Side-chain changes in a minibinder against an Evansella monooxygenase

The target was an antibiotic biosynthesis monooxygenase from Evansella, possibly a single domain of it: MFVTLRKMVVTEGNGDKVTERFGSPGVIEEQEVFVDLTVMKQKAKRGEEEVIVLMRWESEQHWKQWEKSEVHIAMHKANLGKPKPEYIISAEGGRYEVQAVKTAAEK

The starting design was an 86-residue minibinder: SEREELIEVALRYVRIYYDGFEPEFERHGFSRDLVLEQYLAVLRASDDPSSSSNDALRRLGRALKRQGLSDEVAQRFVDAMQYGPI

The two are predicted to dock like this:
């Protein structure tokens, strides 16, 4: 299992704009190679807000297939000419191989 | 190789975004080949040469500014890639 993420720092009061953007229905969840997408907003904060978009893939090769896909490339082409939203301060990306998953025992 | 495959994908994205900024790049004397060569050099020096590397994109922006691209154009170019689709 392979994980990619994007961590975004946004101006105070604007975290919901990011969570709505990435938490709304899209095309990535329709891809056969995709597992799920989780959007998380940092709690207990003052000032700048942090949002993480975490994407799970069955393997790194499946993520590479998405990266090369015509659907994903078309999304980037459609993004041309759009300004950066003023409320987004920064973003960082990451790629991770999942080493372990623990699941709650059924009771 | 896996590293070369990651580099090829990252270069493809910069090519797409260059084409969206082409009039501004050409006005400053920055050809597509020049920009791609700069990014390739950055990616080859990077621990993570993938399209997910925001650090590599920031380094590209700095390299282009050092060669005379305006701060505004360089920042808008890098921003488009950093804050776009996933």
């Amino acid at each position: 299992m392979f994980v990619t993420l994007r961590k975004m720092v946004v101006t105070e009061g604007n975290g919901d704009k990011v969570t709505e953007r990435f938490g709304s229905p899209g095309v990535i969840e329709e891809q056969e190679v995709f597992v799920d997408l989780t959007v998380m907003k940092q709690k207990a904060k003052r000032g700048e807000e942090e949002v993480i978009v975490l994407m799970r893939w069955e393997s790194e090769q499946h993520w590479k297939q998405w990266e090369k896909s015509e659907v994903h490339i078309a999304m980037h082409k459609a993004n041309l000419g759009k300004p950066k939203p003023e409320y987004i301060i920064s973003a960082e990306g990451g790629r991770y191989e999942v080493q372990a998953v623990k699941t709650a025992a059924e009771k | 190789s896996e590293r070369e495959e990651l580099i090829e994908v990252a270069l493809r994205y910069v090519r797409i975004y260059y084409d969206g900024f082409e009039p501004e790049f050409e006005r400053h004397g920055f050809s597509r080949d020049l920009v791609l060569e700069q990014y390739l050099a950055v990616l080859r020096a990077s621990d993570d040469p993938s399209s997910s590397s925001n650090d590599a994109l920031r380094r590209l922006g700095r390299a282009l500014k050092r060669q005379g691209l305006s701060d505004e154009v360089a920042q808008r170019f890098v921003d488009a890639m950093q804050y776009g689709p996933i």

The site spanned a helical stretch of the target from E60 to N79 and nearby strands carrying R6, M55 and S90 through R95. The binder met it with helix 1, the loop around positions 48 to 52, helices 3 and 4, and its C-terminal tail. All structures were modeled, and every statement about binding is a prediction from them, not a measurement. Each step was compared with the template, the best design up to that point.

The first step, D48->Q/D79->W, was predicted to bind worse. The binder's loop residue D48 had formed a salt bridge with target R95, whereas glutamine made no steady contact. In helix 4, W79 extended its packing from target K84 to target P85 and I88, which apparently did not compensate.

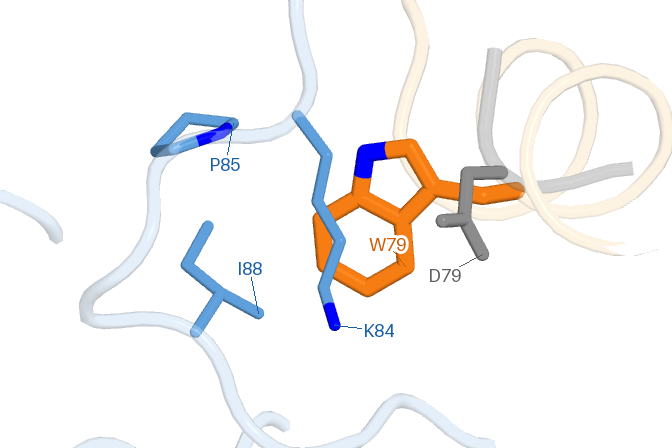
D79->W beside target K84, P85 and I88, with the old side chain in gray, the new one in orange and target residues in blue. In every panel, a dashed line is a polar contact in that particular model; the description keeps to bonds found in a majority of the models.

L6->F was expected to give a weaker binder. This helix 1 leucine had rested against target W63 and R95, and phenylalanine kept only R95. The salt bridges from binder E5 and D48 to target K68 and R95, respectively, also disappeared, suggesting that the rigid ring fitted poorly.

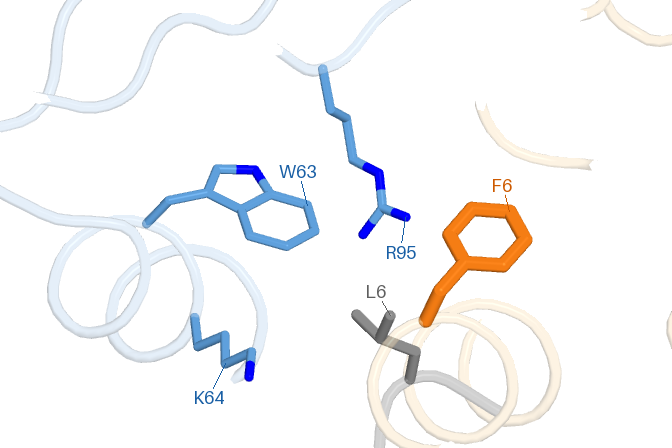
L6->F with target W63, K64 and R95.

D79->Y/A80->M, in helix 4, was predicted to be deleterious. Y79 lay against target K84, as aspartate had. M80 reached target L80 and G81 but lacked the alanine's backbone hydrogen bond to target N79, so added bulk may have displaced the helix end.

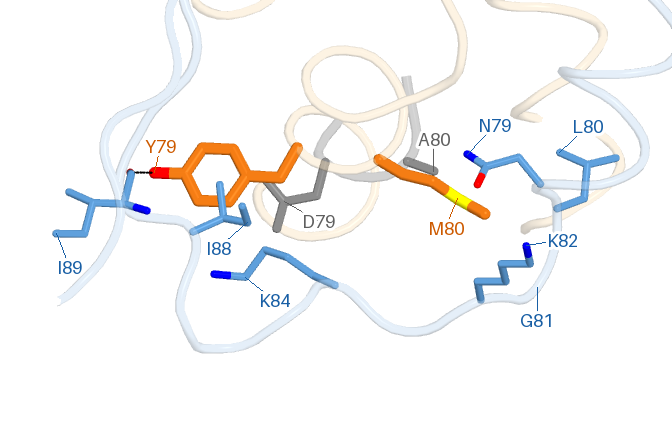
D79->Y and A80->M near target N79, L80, G81 and K84.

With V9->I, the design was predicted to bind better. Valine in helix 1 had packed against target K68, and isoleucine reached K64 as well. Its extra carbon probably covered more of the lysines' nonpolar stems. This design became the template.

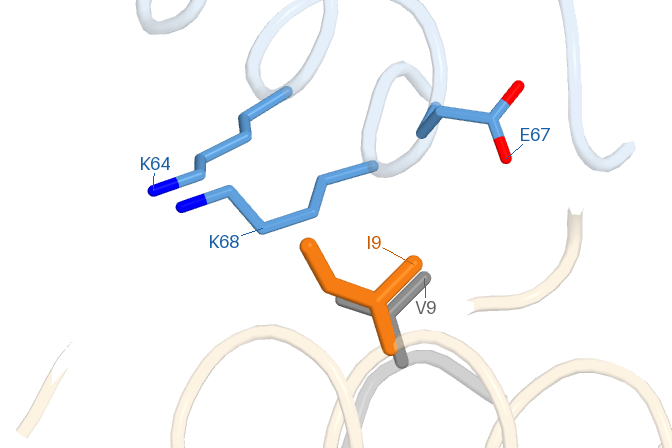
V9->I with target K64, E67 and K68.

Y83->L was predicted to be neutral and was not retained. At the end of helix 4, leucine preserved the backbone hydrogen bond to target R21 and the packing on target K84 and I88, while giving up S90 and A91. The tyrosine's longer reach therefore seemed dispensable.

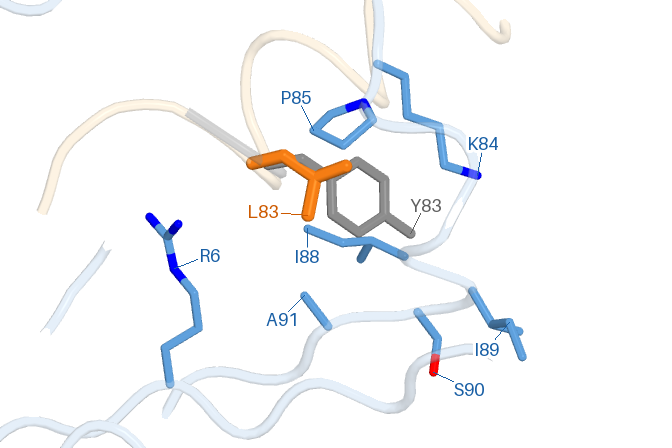
Y83->L among target K84, I88, S90 and A91.

Y83->V/G84->Y was predicted to bind worse. V83 made the same contacts as leucine had, but Y84 only grazed the target, without the glycine's backbone hydrogen bonds to target R6 and R21. The tail may need glycine's flexibility, although that change was not tested alone.

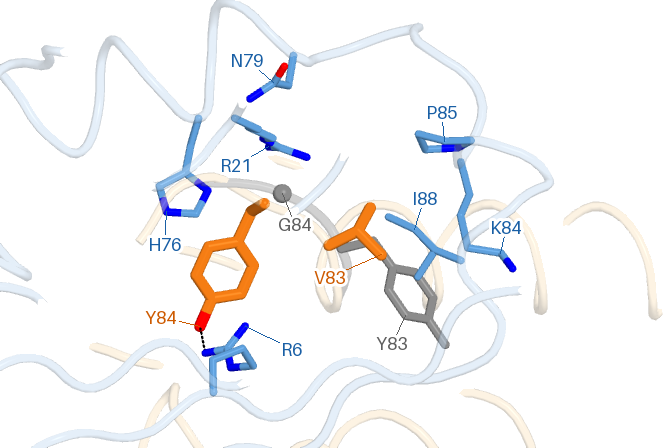
Y83->V and G84->Y near target R6, R21, K84 and I88.

L6->F/Y17->Q was expected to yield a much weaker binder. The complex could not be modeled reliably, leaving the new contacts unknown. In helix 1, Y17 had hydrogen-bonded to target H76 and N79 and packed against H76 and L80. Losing that ring plausibly compounded the penalty seen with L6->F alone.

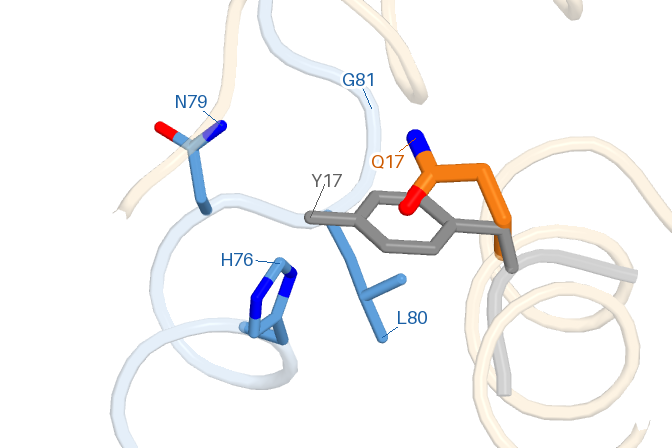
Y17->Q with target H76, N79, L80 and G81.

E2->D/Q82->I was predicted to be beneficial and was carried forward. At the start of helix 1, D2 remained near the like-charged target E60 but gained a salt bridge with target K64. In helix 4, I82 only brushed target R6 and A91, as glutamine had. The salt bridge offered a possible explanation, but the changes were not separated.

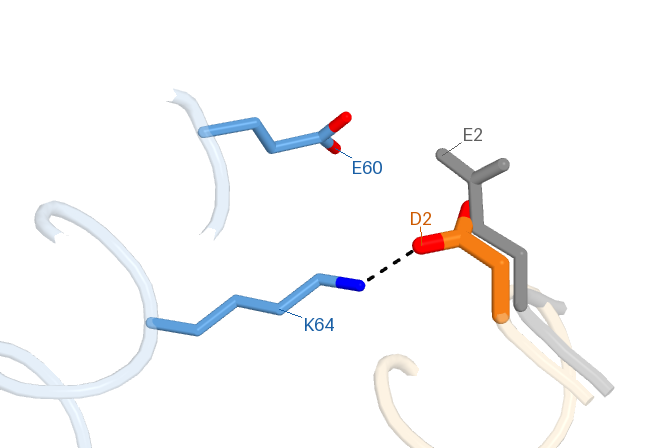
E2->D with target E60 and K64.

After G20->V, the design was predicted to bind far worse. This helix 1 glycine had scarcely contacted target L80. Valine packed against it, but binder Y17 and the backbone of binder A80 lost their hydrogen bonds to target N79. A side chain here probably wedged the surfaces apart.

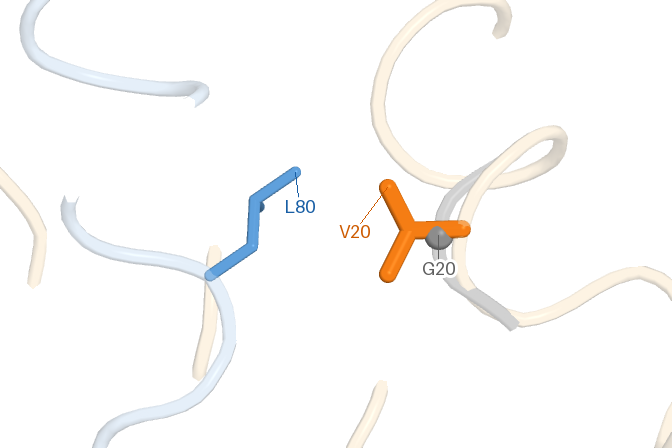
G20->V next to target L80.

I16->E/G20->A was predicted to be strongly deleterious. In helix 1, E16 kept the isoleucine's contact with target I73 and added a salt bridge to target K77. A20 pressed on target L80, and the same hydrogen bonds to target N79 vanished as with valine. Even a methyl group may be too large there, though E16 could also have contributed.

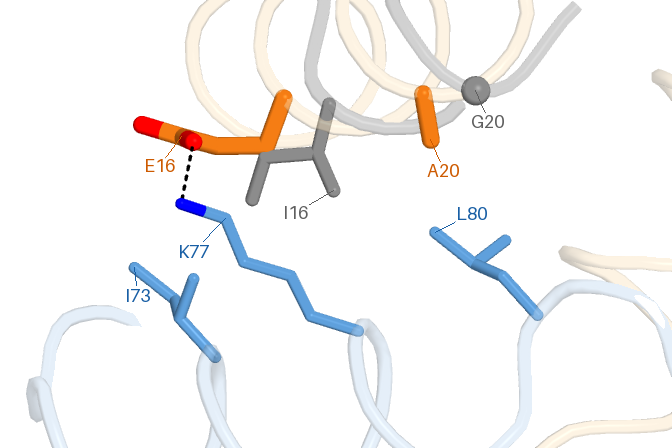
I16->E and G20->A with target I73, K77 and L80.

I16->T/D48->W was expected to be a far weaker binder than the template. T16 touched target K77 instead of I73, and W48 had no stable partner in place of target R95. Binder Y13 also lost its hold on target E67 and H72, suggesting that the disturbance spread along helix 1.

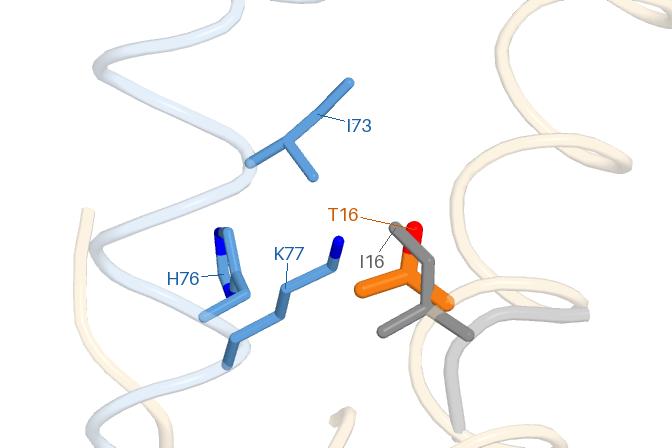
I16->T with target I73, H76 and K77.

D48->A was predicted to bind worse. Alanine hardly reached target R95, so the salt bridge was gone, and binder S52 lost contact with that arginine too. This isolated change supported a role for the negative charge, consistent with the glutamine and tryptophan variants.

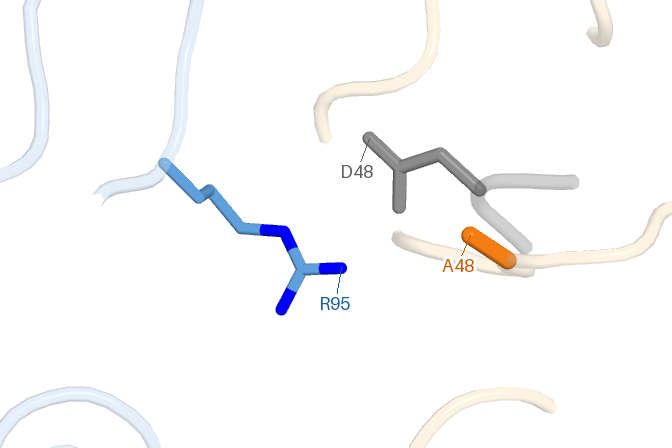
D48->A opposite target R95.

S50->Q/N54->W was predicted to be deleterious. In the loop, Q50 still touched target R95 but lacked the serine's hydrogen bond, and the salt bridge from binder D48 broke. In helix 3, W54 traded a hydrogen bond to the backbone of target A91 for packing on target R6, E92 and G93. Bulk appeared to be a poor substitute for these polar contacts.

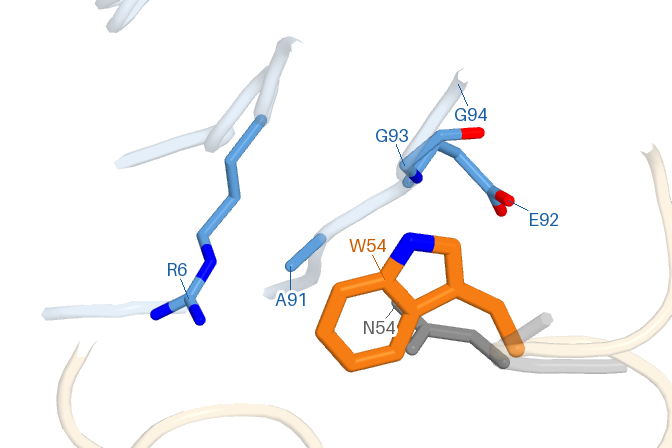
N54->W near target R6, A91, E92 and G93.

L6->D/Y17->F was predicted to bind much worse. D6 formed salt bridges with target K64 and R95, but it gave up the leucine's packing on target W63 and lay near the like-charged E60. F17 still packed on target H76 and L80 but, lacking a hydroxyl, could not hydrogen-bond to H76 or N79. Either loss could have been responsible.

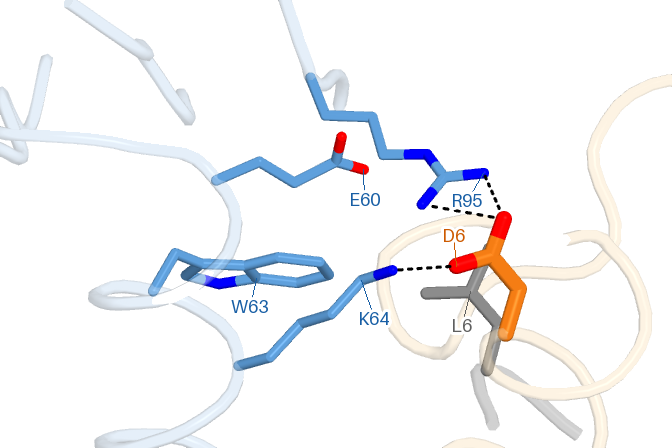
L6->D among target E60, W63, K64 and R95.

S50->H/Y83->W was expected to produce a weaker binder. H50 gained contact with target W63 but lost the hydrogen bond to target R95. W83 kept the tyrosine's contacts and reached target M8, while the backbones of binder A80 and G84 released target N79 and R21, respectively. The larger rings may have shifted the loop and tail.

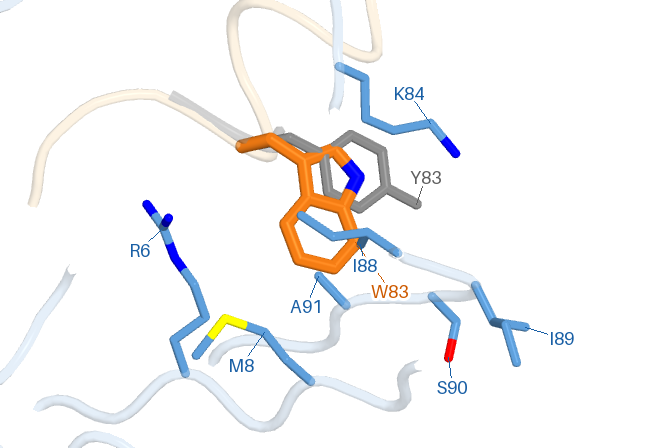
Y83->W with target M8, K84, I88, S90 and A91.

E5->Q/Y13->Q, in helix 1, was predicted to be neutral, and the template stayed unchanged. Q5 replaced salt bridges to target K64 and K68 with a hydrogen bond to K64. Q13 lost the tyrosine's contacts with target E67 and H72 but hydrogen-bonded to target H76. The contacts did not clearly explain this tolerance.

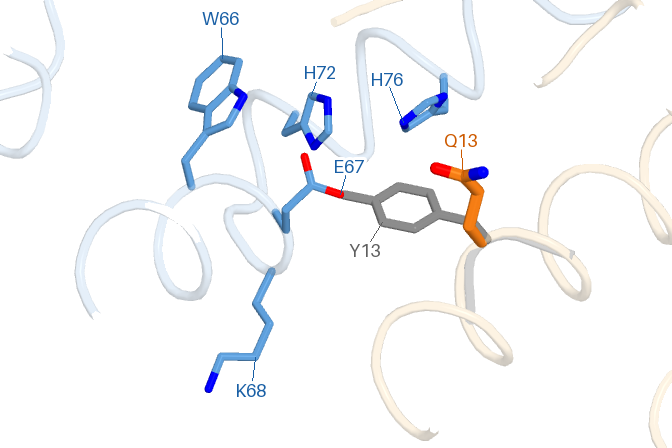
Y13->Q near target E67, H72 and H76.

D2->N/S52->R was predicted to bind better, and both changes were kept. N2 hydrogen-bonded to target E60 and K64, giving up a salt bridge but removing the like-charge pairing. In the loop, serine had touched target R95, whereas R52 packed on target W63 and formed a salt bridge with E67, despite lying near target R6. Better charge matching at either position could explain the gain.

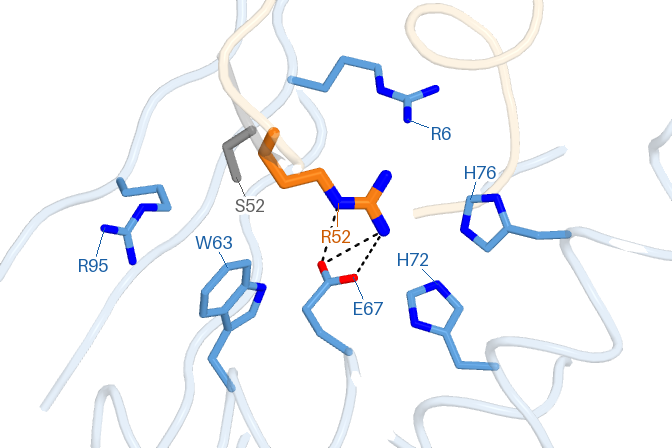
S52->R with target R6, W63, E67 and R95.

The best design overall carried E2->N/V9->I/S52->R/Q82->I. Its interface was modeled with confidence, and it was predicted to bind far better than the starting design.

The final sequence was: SNREELIEIALRYVRIYYDGFEPEFERHGFSRDLVLEQYLAVLRASDDPSSRSNDALRRLGRALKRQGLSDEVAQRFVDAMIYGPI

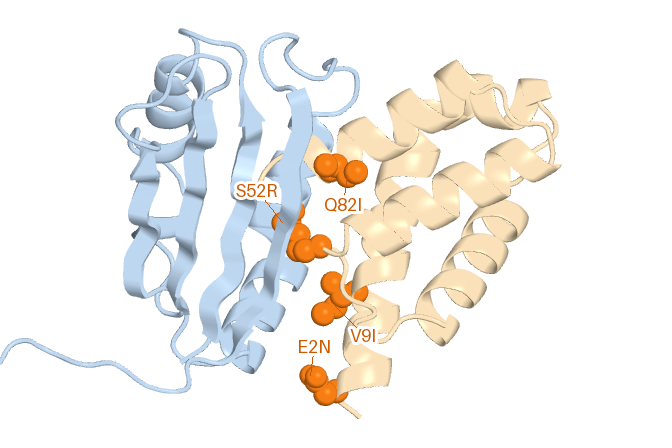
The final complex, with the target in pale blue, the binder in pale orange and side chains that differ from the start as orange spheres.

For this target, the predictions favored a helix 1 with medium-sized aliphatic side chains, L6 against target W63 and I9 against target K64 and K68. They also favored keeping I16 by target I73 and Y17 by target H76, although these were changed only in pairs. Binder position 20 was best left as glycine opposite target L80. In the loop, the preferred residues were acidic D48 and small, polar S50 facing target R95. Neutral, polar N2 between target E60 and K64 was favored jointly with a long, basic R52 reaching target E67.

At the C-terminal end, the models accepted tyrosine or leucine at binder position 83 against target K84 and I88. They favored keeping G84, whose backbone bonded to target R6 and R21, ahead of the binder's untested P85 and I86, which packed near target H76 and F22, respectively. The predictions argued against removing the charge at binder position 48, adding a side chain at 20 or placing phenylalanine at 6. They also disfavored the paired changes that brought bulk to 50, 54, 79, 80 or 84, where any added packing came with lost hydrogen bonds.